Designing an antibody Fv against a phosphotyrosine protein phosphatase I domain

A tryptophan, in a short helix shared with a histidine and a phenylalanine, marks this site on a phosphotyrosine protein phosphatase I domain-containing protein. Every structure here is computed, and every outcome comes from comparing predictions, with nothing measured.

Target: MIKGTRNQLGNVSNRFQTNTKRILAVCSAGLLRSPTTANVLHKEFGFNTRACGSCKEFALIPISEALILWADEIVFVNHDNWFDLDEEEQNLIRDSEITVRILDIPDEHCWGEPDLEKEILSQWKSNKAATNL

Starting binder: VH: DVQLQESGPSLVKPSQTLSLTCSVTGDAKRFRSMSWIRKFPGNRLEYMGYVRYTGQNIYNPSLKSRISITRDTSKNQYYLDLNSVTTEDTATYYCANGDLQYWGQGTLVTVSA VL: DIVLTQSPATLSVTPGNSVSLSCRASQSFNGFLHWYQQKSHESPRLLIKFTSRVASGIPSRFSGSGSGTDFTLSINSVETEDFGMYFCQQWDGRFYTFGGGTKLEIK

Modelled complex:
Amino acid sequence: MIKGTRNQLGNVSNRFQTNTKRILAVCSAGLLRSPTTANVLHKEFGFNTRACGSCKEFALIPISEALILWADEIVFVNHDNWFDLDEEEQNLIRDSEITVRILDIPDEHCWGEPDLEKEILSQWKSNKAATNL
Amino acid sequence: DVQLQESGPSLVKPSQTLSLTCSVTGDAKRFRSMSWIRKFPGNRLEYMGYVRYTGQNIYNPSLKSRISITRDTSKNQYYLDLNSVTTEDTATYYCANGDLQYWGQGTLVTVSA
Amino acid sequence: DIVLTQSPATLSVTPGNSVSLSCRASQSFNGFLHWYQQKSHESPRLLIKFTSRVASGIPSRFSGSGSGTDFTLSINSVETEDFGMYFCQQWDGRFYTFGGGTKLEIK
């Protein structure tokens, strides 16, 4: 059963005819690194991407069960973003066989740095994906 | 700039509890978890476990009955307690952040009668 | 449980020569493989993440490769500052497991 409709601008794929890979990008607050990751992966590969934050006290859009289950792959921009998840969230990712990538993008970058997008893309391409992490 | 420093006794008697403190100075908010690792004579490394900023712990199963890792967020300090030590617990003890990129300098603890 | 076996235990090399250090996992694993260096009287230093990604600040003479159960750290043109212990390390999302280490020493 199909419940609700994803944002037409955020999901350019026809939801009745194609399965575009769905990638959830996660950083702490969801304000810079994960939106940039989501945008870069969409632009470069045409993936269906969303962004959120792992620090539930600060995040604009905090990570949730619904976002986790939506994803085919979750990209954590930093190792600590995985550890921000509680055990139930980590188990949900593992048990749903969602692919995980972990980048090494520290919370020191500013929006507008010329290399942030290139660094994200470089790491995403080179870092191993894992399932059942 | 971030610095990790272990402190505590260098000598502990068998059957006692080994208690160590890891203090974080500088940009402490960058550390959302803290791990403890030890290096035995002969250069073998053993991961002991960690504590998350939420207080949740994960421990090496081989140490599970004897280990406690805790934190005090107001002091930016992390603690290791290892109960009922034996001479086989003699090692250099390190704290490190969650992805093991930043390490303390290590503290040698000798367990001897 | 995953056991990481490093070989050789000791590797003697003349500076300027290239070396390869082996890390073998007891079985394929779901997780990531990293490499650390530890010089005498120092704390471990991260060299390679995710099998092949060289960490920030690490000289380009270091590289990593491997898949499945076989992983290699390569040092092209060893320098005197490179002598010390090298450890591979696996992370499975919960725990870290270290290999037994390889000592790189001057020949």
């Amino acid at each position: 059963m199909i419940k609700g409709t994803r944002n037409q601008l955020g999901n350019v794929s026809n939801r009745f005819q194609t399965n575009t890979k769905r990638i959830l990008a996660v950083c702490s607050a969801g304000l810079l690194r994960s939106p940039t990751t989501a945008n870069v992966l969409h632009k470069e590969f045409g993936f269906n991407t969303r962004a959120c934050g792992s620090c539930k006290e600060f995040a604009l859009i905090p990570i949730s069960e619904a976002l986790i289950l939506w994803a085919d792959e979750i990209v954590f921009v930093n190792h600590d973003n995985w550890f921000d998840l509680d055990e139930e969230e980590q188990n949900l990712i593992r048990d749903s066989e969602i692919t995980v990538r972990i980048l090494d993008i520290p919370d020191e970058h500013c929006w507008g740095e010329p290399d942030l997008e290139k660094e994200i893309l470089s790491q995403w391409k080179s870092n191993k994906a894992a399932t059942n992490l | 700039d971030v610095q990790l420093q272990e402190s505590g006794p260098s000598l502990v008697k068998p059957s006692q509890t080994l208690s160590l403190t890891c203090s974080v100075t500088g940009d402490a908010k960058r550390f959302r978890s803290m791990s403890w690792i030890r290096k035995f004579p002969g250069n073998r490394l053993e991961y002991m476990g960690y504590v998350r900023y939420t207080g949740q712990n994960i421990y090496n199963p081989s140490l599970k009955s004897r280990i406690s890792i805790t934190r005090d967020t107001s002091k930016n300090q992390y603690y290791l307690d290892l109960n009922s030590v034996t001479t086989e617990d003699t090692a250099t003890y390190y704290c490190a952040n969650g992805d093991l990129q930043y390490w303390g300098q290590g503290t040698l603890v000798t367990v001897s009668a | 449980d995953i056991v990481l076996t490093q070989s050789p235990a000791t590797l003697s090399v003349t500076p300027g020569n290239s070396v390869s250090l082996s890390c073998r996992a007891s079985q394929s694993f779901n997780g990531f493989l990293h490499w650390y260096q530890q010089k005498s009287h120092e704390s471990p230093r991260l060299l390679i993440k995710f099998t092949s990604r060289v960490a920030s600040g690490i000289p380009s003479r270091f590289s990593g490769s491997g898949s499945g159960t076989d992983f290699t750290l390569s040092i092209n043109s060893v320098e005197t500052e490179d002598f010390g212990m090298y450890f591979c390390q696996q992370w499975d999302g919960r725990f870290y497991t270290f290999g037994g280490g390889t000592k790189l020493e001057i020949k």

Numbering is sequential along each chain, with no antibody scheme applied. Binder residues carry VH or VL, and all others belong to the target. Each mutant is made from the reference, the best design so far.

1. VH Gln56Gly with VL Asp92Thr and Arg94Tyr: keep or toss? Toss; predicted binding worsens greatly. In the reference, VL Arg94 hydrogen-bonds to Asn91 despite lying near the target's own Arg94, while the other two edited residues contribute little contact. The mutant cannot be placed reliably, so its contacts offer no explanation.

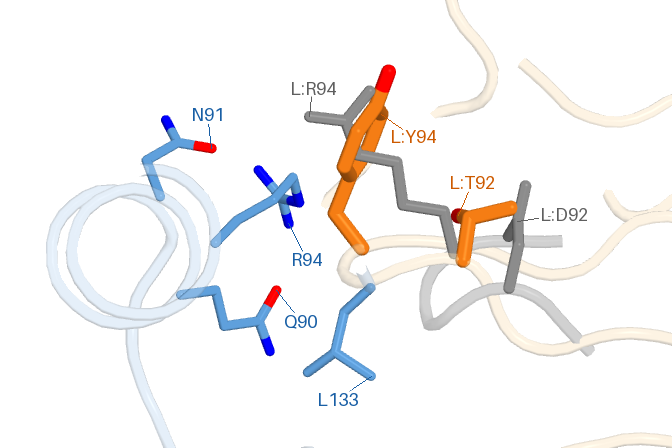
VL Arg94Tyr and Asp92Thr near target Asn91, Arg94 and Leu133, with old side chains gray, new ones orange and target residues blue. Dashes in these pictures mark polar contacts in a single prediction; only those that persist from model to model count as bonds in the text.

2. Is the mutant with VH Gln56Gly, VH Asp99Ser and VL Gly93Leu predicted to bind better, worse or the same? About the same, so the reference stays. VH Ser99 removes a negative charge near Asp104 and hydrogen-bonds to Asp80, while VL Leu93 reaches Trp82, Arg94 and Val100. Losses elsewhere, including the contact between VH Arg32 and Asp80, may offset these gains.

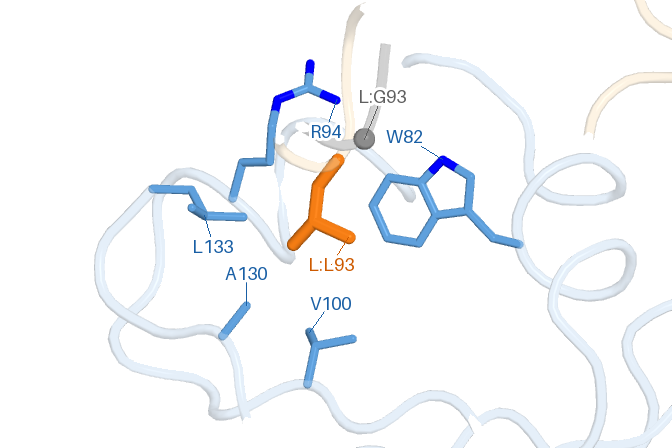
VL Gly93Leu beside target Trp82, Arg94 and Val100.

3. Which word fits the modelled binding of VH Arg32Tyr, stronger or weaker? Weaker, by far. The arginine lies against Asp80 and forms a salt bridge with Asp84, whereas the mutant yields no dependable complex. A neutral ring probably cannot replace a positive charge at this acidic patch.

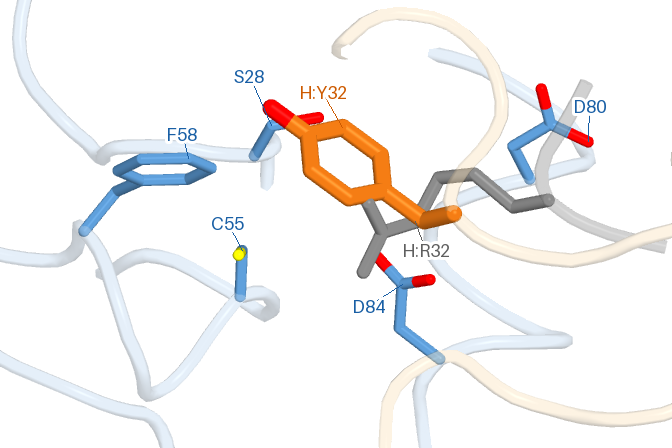
VH Arg32Tyr beside target Asp80 and Asp84.

4. Is complex formation predicted to be favoured or disfavoured by VH Gly98Tyr with VL Arg53Ala and Tyr96Glu? Strongly disfavoured. The edits remove the side chains behind VL Arg53's salt bridge to Asp104 and VL Tyr96's hydrogen bond to His79, and add bulk where VH Gly98 grazes His79 and Phe83. The resulting arrangement is uncertain, and no single edit can be blamed.

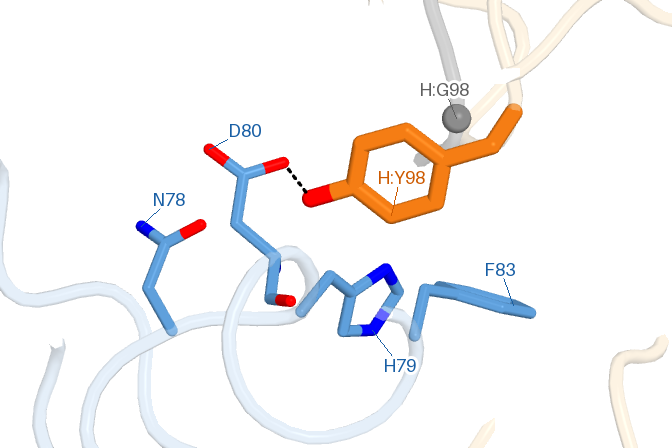
VH Gly98Tyr beside target His79, Asp80 and Phe83.

5. Is the version with VH Gly98Ala and VL Gly31Asn expected to bind better than the reference? Yes, and it becomes the new reference. Both glycines only skim the target. Now the methyl of VH Ala98 rests on Phe83, and the amide of VL Asn31 hydrogen-bonds to Asn127. The binder also shifts, gaining a hydrogen bond from VH Tyr50 to Gln90 and losing VH Arg30's salt bridge to Glu108, so the credit cannot be divided.

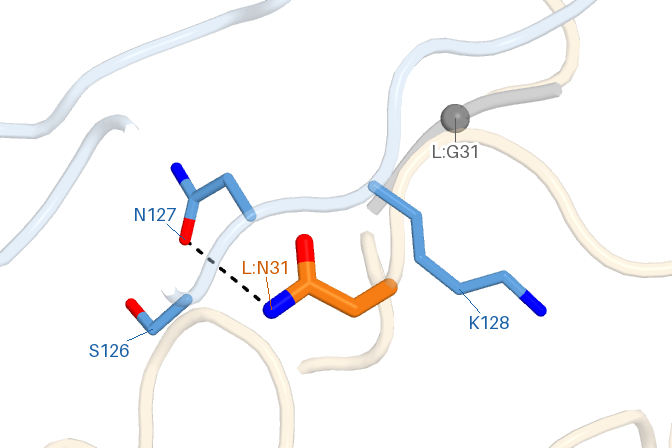
VL Gly31Asn near target Ser126, Asn127 and Lys128, with the old binder laid onto the new pose.

6. What is the net effect of VH Asn57Ala with VL Phe32Tyr and Asp92Asn? A net gain in predicted binding, and all three edits are carried forward. VL Tyr32 keeps a ring against His79, adds a hydrogen bond to it and reaches Ile102. Before and after, VH position 57 has no stable contact and VL position 92 only brushes Leu133. The tyrosine shows the clearest change, but its effect is not isolated.

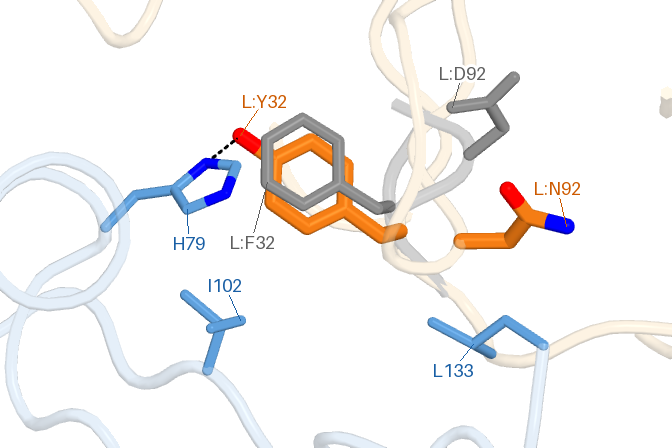
VL Phe32Tyr and Asp92Asn with target His79, Ile102 and Leu133.

7. VH Gln56Leu with VL Asn31Tyr and Tyr32Gln: keep or toss? Toss; computed binding falls sharply. VL Tyr31 trades hydrogen bonds to the Ser126 and Lys128 backbone for contact with Ala130 and Leu133. VL Gln32 still bonds to His79 but lacks the ring that covers His79 and Ile102, and VH Leu56 loses a bond to the Glu87 backbone. Any of these losses could matter.

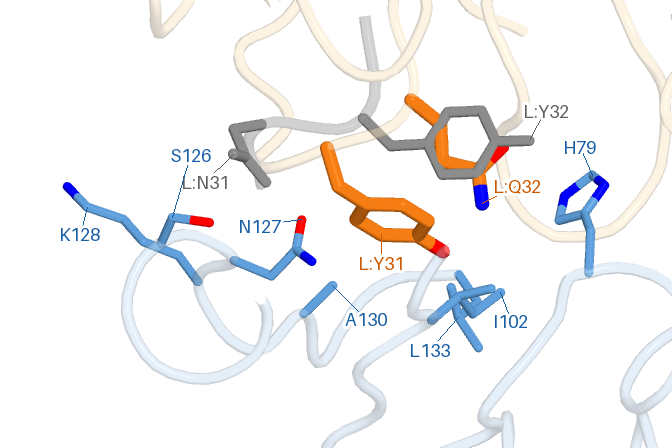
VL Asn31Tyr and Tyr32Gln with target His79, Ile102, Ser126 and Lys128.

8. Does the mutant with VH Tyr50Ala, VH Arg52Ile and VL Trp91Arg bind better, worse or the same in the prediction? Much worse. In the reference, VH Tyr50 meets Phe83 and Gln90, VH Arg52 bonds to the backbone of Asp84 and Leu85, and VL Trp91 nestles among His79, Trp82, Val100 and Ile102. With all three replaced, no trustworthy arrangement emerges.

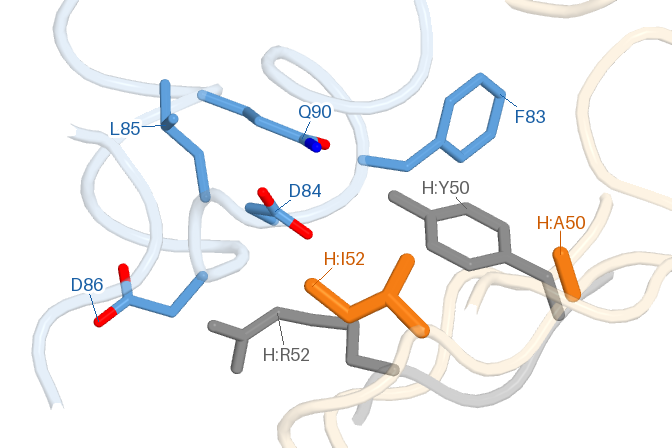
VH Arg52Ile and Tyr50Ala near target Phe83, Asp84 and Gln90, with the mutant laid onto the earlier pose.

9. Is predicted binding stronger or weaker with VL Trp91Val and Arg94Tyr? Far weaker. Of the tryptophan's partners, the small valine retains only His79. VL Tyr94 gains hydrogen bonds to Asn91 and the Glu87 backbone, but these apparently fail to make up for the lost hydrophobic packing.

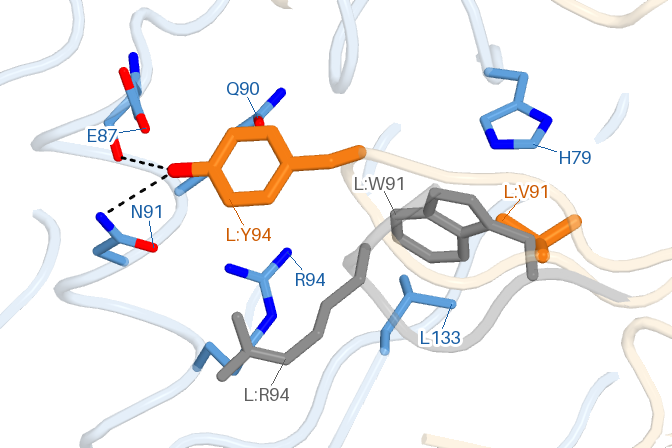
VL Arg94Tyr and Trp91Val near target His79, Glu87 and Asn91, with the old binder laid onto the new pose.

10. Do VH Arg32Asn, VH Tyr50Ile and VL Arg94Tyr favour or disfavour the modelled complex? They disfavour it. The shorter, neutral VH Asn32 gives up the Asp84 salt bridge and the contacts with Ser28 and Cys55. VH Ile50 still touches Phe83 but cannot bond to Gln90, and VL Tyr94 leans on target Arg94 while losing a bond to the Leu133 backbone. These polar losses together are a plausible cause.

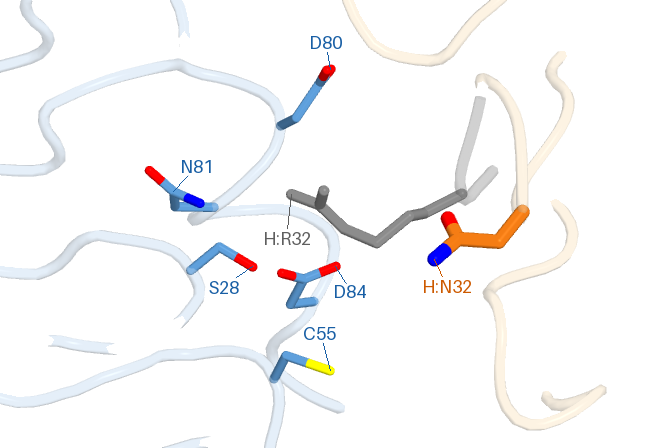
VH Arg32Asn with target Ser28, Cys55 and Asp84.

11. Do VH Ile58Leu, VL Asn31Ser and VL Trp91His make a better predicted binder than the reference? No, a much poorer one. VH Leu58 preserves the Glu87 contact, but VL Ser31 loses the backbone bonds and scarcely reaches Lys128. VL His91 leaves the tryptophan's partners for Phe83, suggesting that a smaller, more polar ring fills this space poorly.

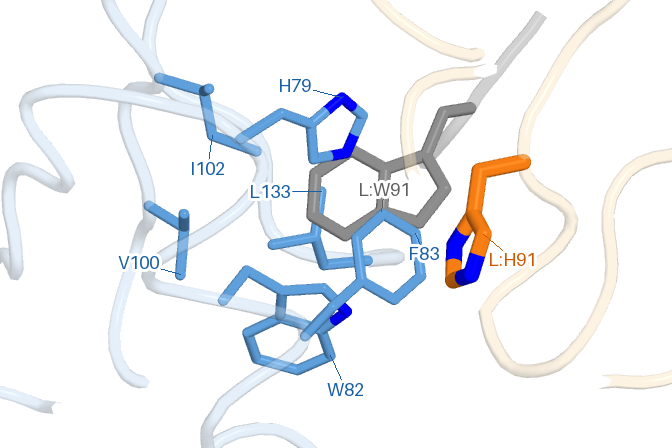
VL Trp91His among target His79, Trp82, Phe83, Val100 and Ile102.

12. What is the net effect of VH Arg52Tyr alone? A large loss in predicted binding. The tyrosine lies along Asp86, Glu87 and Gln90 and hydrogen-bonds to Gln90, but the bonds to the Asp84 and Leu85 backbone disappear. Arginine can donate to several carbonyls at once, which seems to count for more here than the ring's contacts.

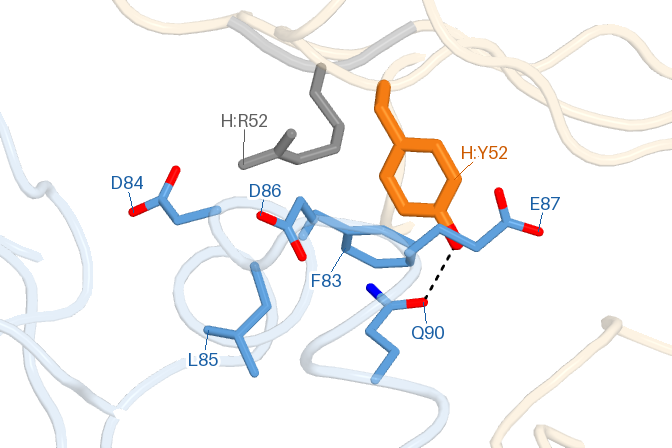
VH Arg52Tyr with target Asp84, Leu85, Asp86 and Gln90.

13. VH Ser33Trp with VL Trp91Gln and Gly93Glu: keep or toss? Toss; binding is expected to be far worse. VH Trp33 covers Asp80, Phe83 and Asp84, where serine only grazes Phe83. However, VL Gln91 holds just His79, and VL Glu93 loses the backbone bond to target Arg94. The added VH contacts do not appear to compensate.

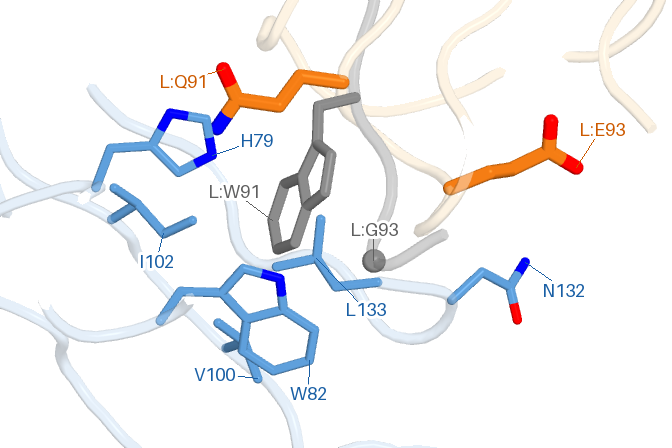
VL Trp91Gln and Gly93Glu with target His79, Trp82, Asn132 and Leu133.

14. Is computed binding better, worse or the same with VL Asn31Phe, Trp91Tyr and Gly93Tyr? Much worse. VL Phe31 touches Leu133 but cannot make asparagine's hydrogen bonds. VL Tyr91 keeps His79 and Trp82 yet misses Val100 and Ile102, while VL Tyr93 retains its backbone bond and adds contact with Arg94 and Asn132. The first two edits are the likelier causes, though neither is tested alone.

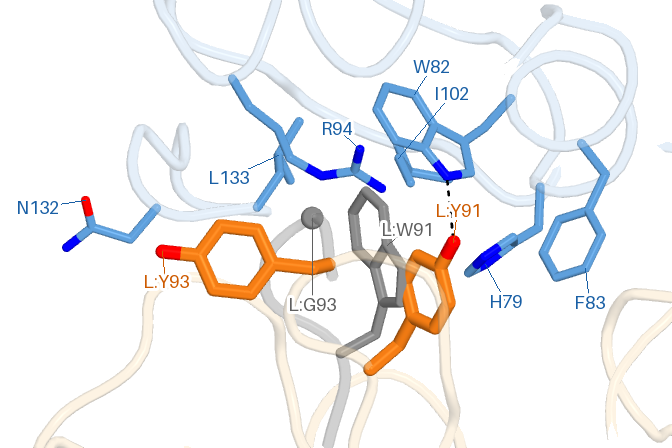
VL Trp91Tyr and Gly93Tyr with target His79, Trp82, Phe83 and Arg94.

15. Stronger or weaker: which describes predicted binding for VH Ala98Tyr? Neither; it is about equal, and alanine stays. The tyrosine keeps Phe83, extends to His79 and Asp80, and hydrogen-bonds to Asn78. Meanwhile VL Tyr32 loses its bond to His79, among other changes, so gains and losses may cancel.

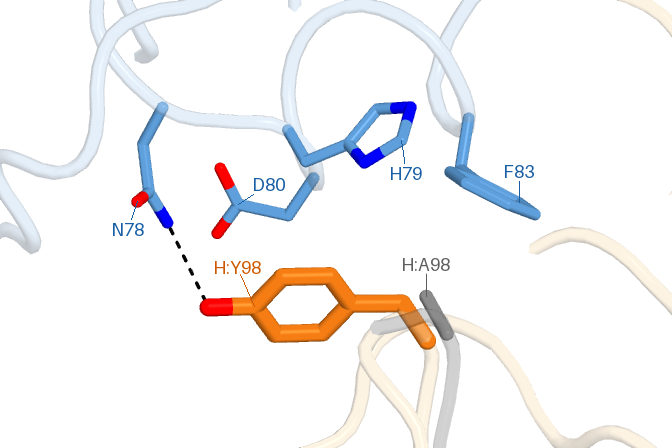
VH Ala98Tyr with target Asn78, His79, Asp80 and Phe83.

16. Is complex formation favoured or disfavoured by VL Gly93Leu alone? Favoured, in the prediction, and the edit joins the reference. The backbone bond to target Arg94 survives, and the new side chain fits against Trp82, Arg94, Val100, Ala130, Thr131 and Asn132, probably burying surface that glycine leaves open. Mutant 2 contains this edit without a gain, so companion edits or the surrounding design seem to matter.

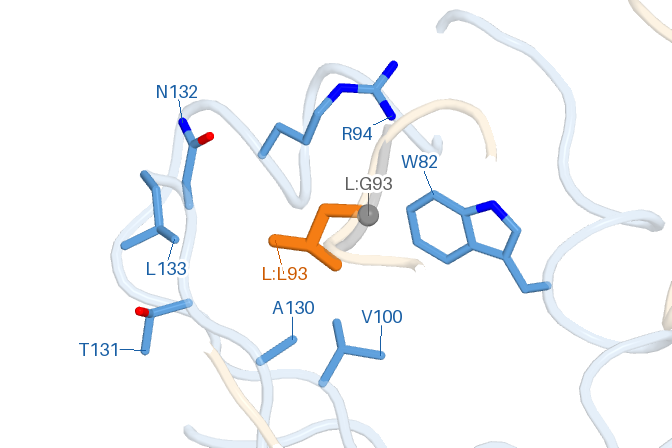
VL Gly93Leu among target Trp82, Arg94, Val100 and Ala130.

17. Is the version with VL Phe50Asp, Leu93Ser and Arg94Ile expected to be the better binder? No, it is predicted to be far poorer. VL Asp50 loses the ring's contact with Ile102 and hardly meets Asn127. VL Ser93 adds hydrogen bonds but lets go of Val100 and Ala130 through Asn132, and VL Ile94 loses a bond to Asn132. Reduced nonpolar packing may explain the drop.

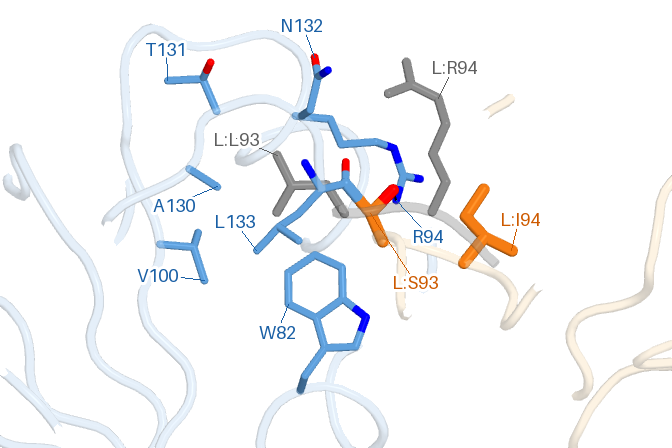
VL Leu93Ser and Arg94Ile with target Trp82, Arg94, Val100 and Asn132.

The best design overall is mutant 16, which has a confidently modelled interface and is predicted to bind far better than the start. It carries VH Asn57Ala and Gly98Ala with VL Gly31Asn, Phe32Tyr, Asp92Asn and Gly93Leu.

Final binder: VH: DVQLQESGPSLVKPSQTLSLTCSVTGDAKRFRSMSWIRKFPGNRLEYMGYVRYTGQAIYNPSLKSRISITRDTSKNQYYLDLNSVTTEDTATYYCANADLQYWGQGTLVTVSA VL: DIVLTQSPATLSVTPGNSVSLSCRASQSFNNYLHWYQQKSHESPRLLIKFTSRVASGIPSRFSGSGSGTDFTLSINSVETEDFGMYFCQQWNLRFYTFGGGTKLEIK

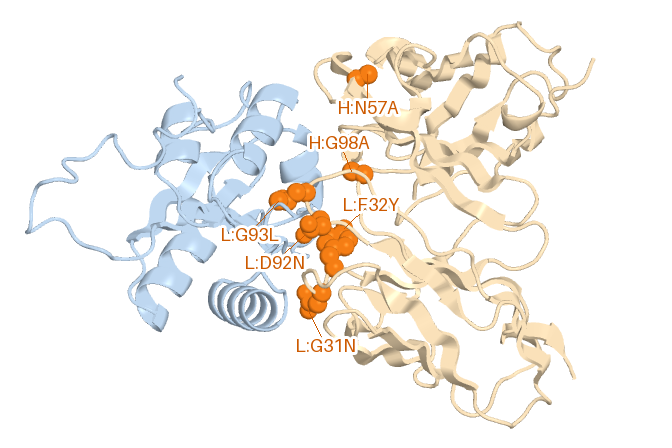
The whole final complex, with the target pale blue, the binder pale orange and side chains that differ from the start as orange spheres.

The predictions favour hydrophobic cover for the surface around His79, Trp82, Val100 and Ile102, supplied by VL Trp91 and VL Leu93 and flanked by the rings of VL Tyr32 and VL Phe50. Around it they favour hydrogen-bond donors and positive charge: VL Asn31 for the Ser126 and Lys128 backbone, VH Arg32 for the charge of Asp84, and VH Arg52 for the Asp84 and Leu85 backbone. Phe83 is met by VH Tyr50 and by VH position 98, where alanine and tyrosine serve about equally.

The clearest edits to avoid are tyrosines in place of VH Arg32 or VH Arg52, each very costly alone. Every mutant replacing VL Trp91 or VL Asn31 also fares far worse, though always alongside other edits. On this target, the predictions favour preserving those contacts while filling nearby gaps left by glycines.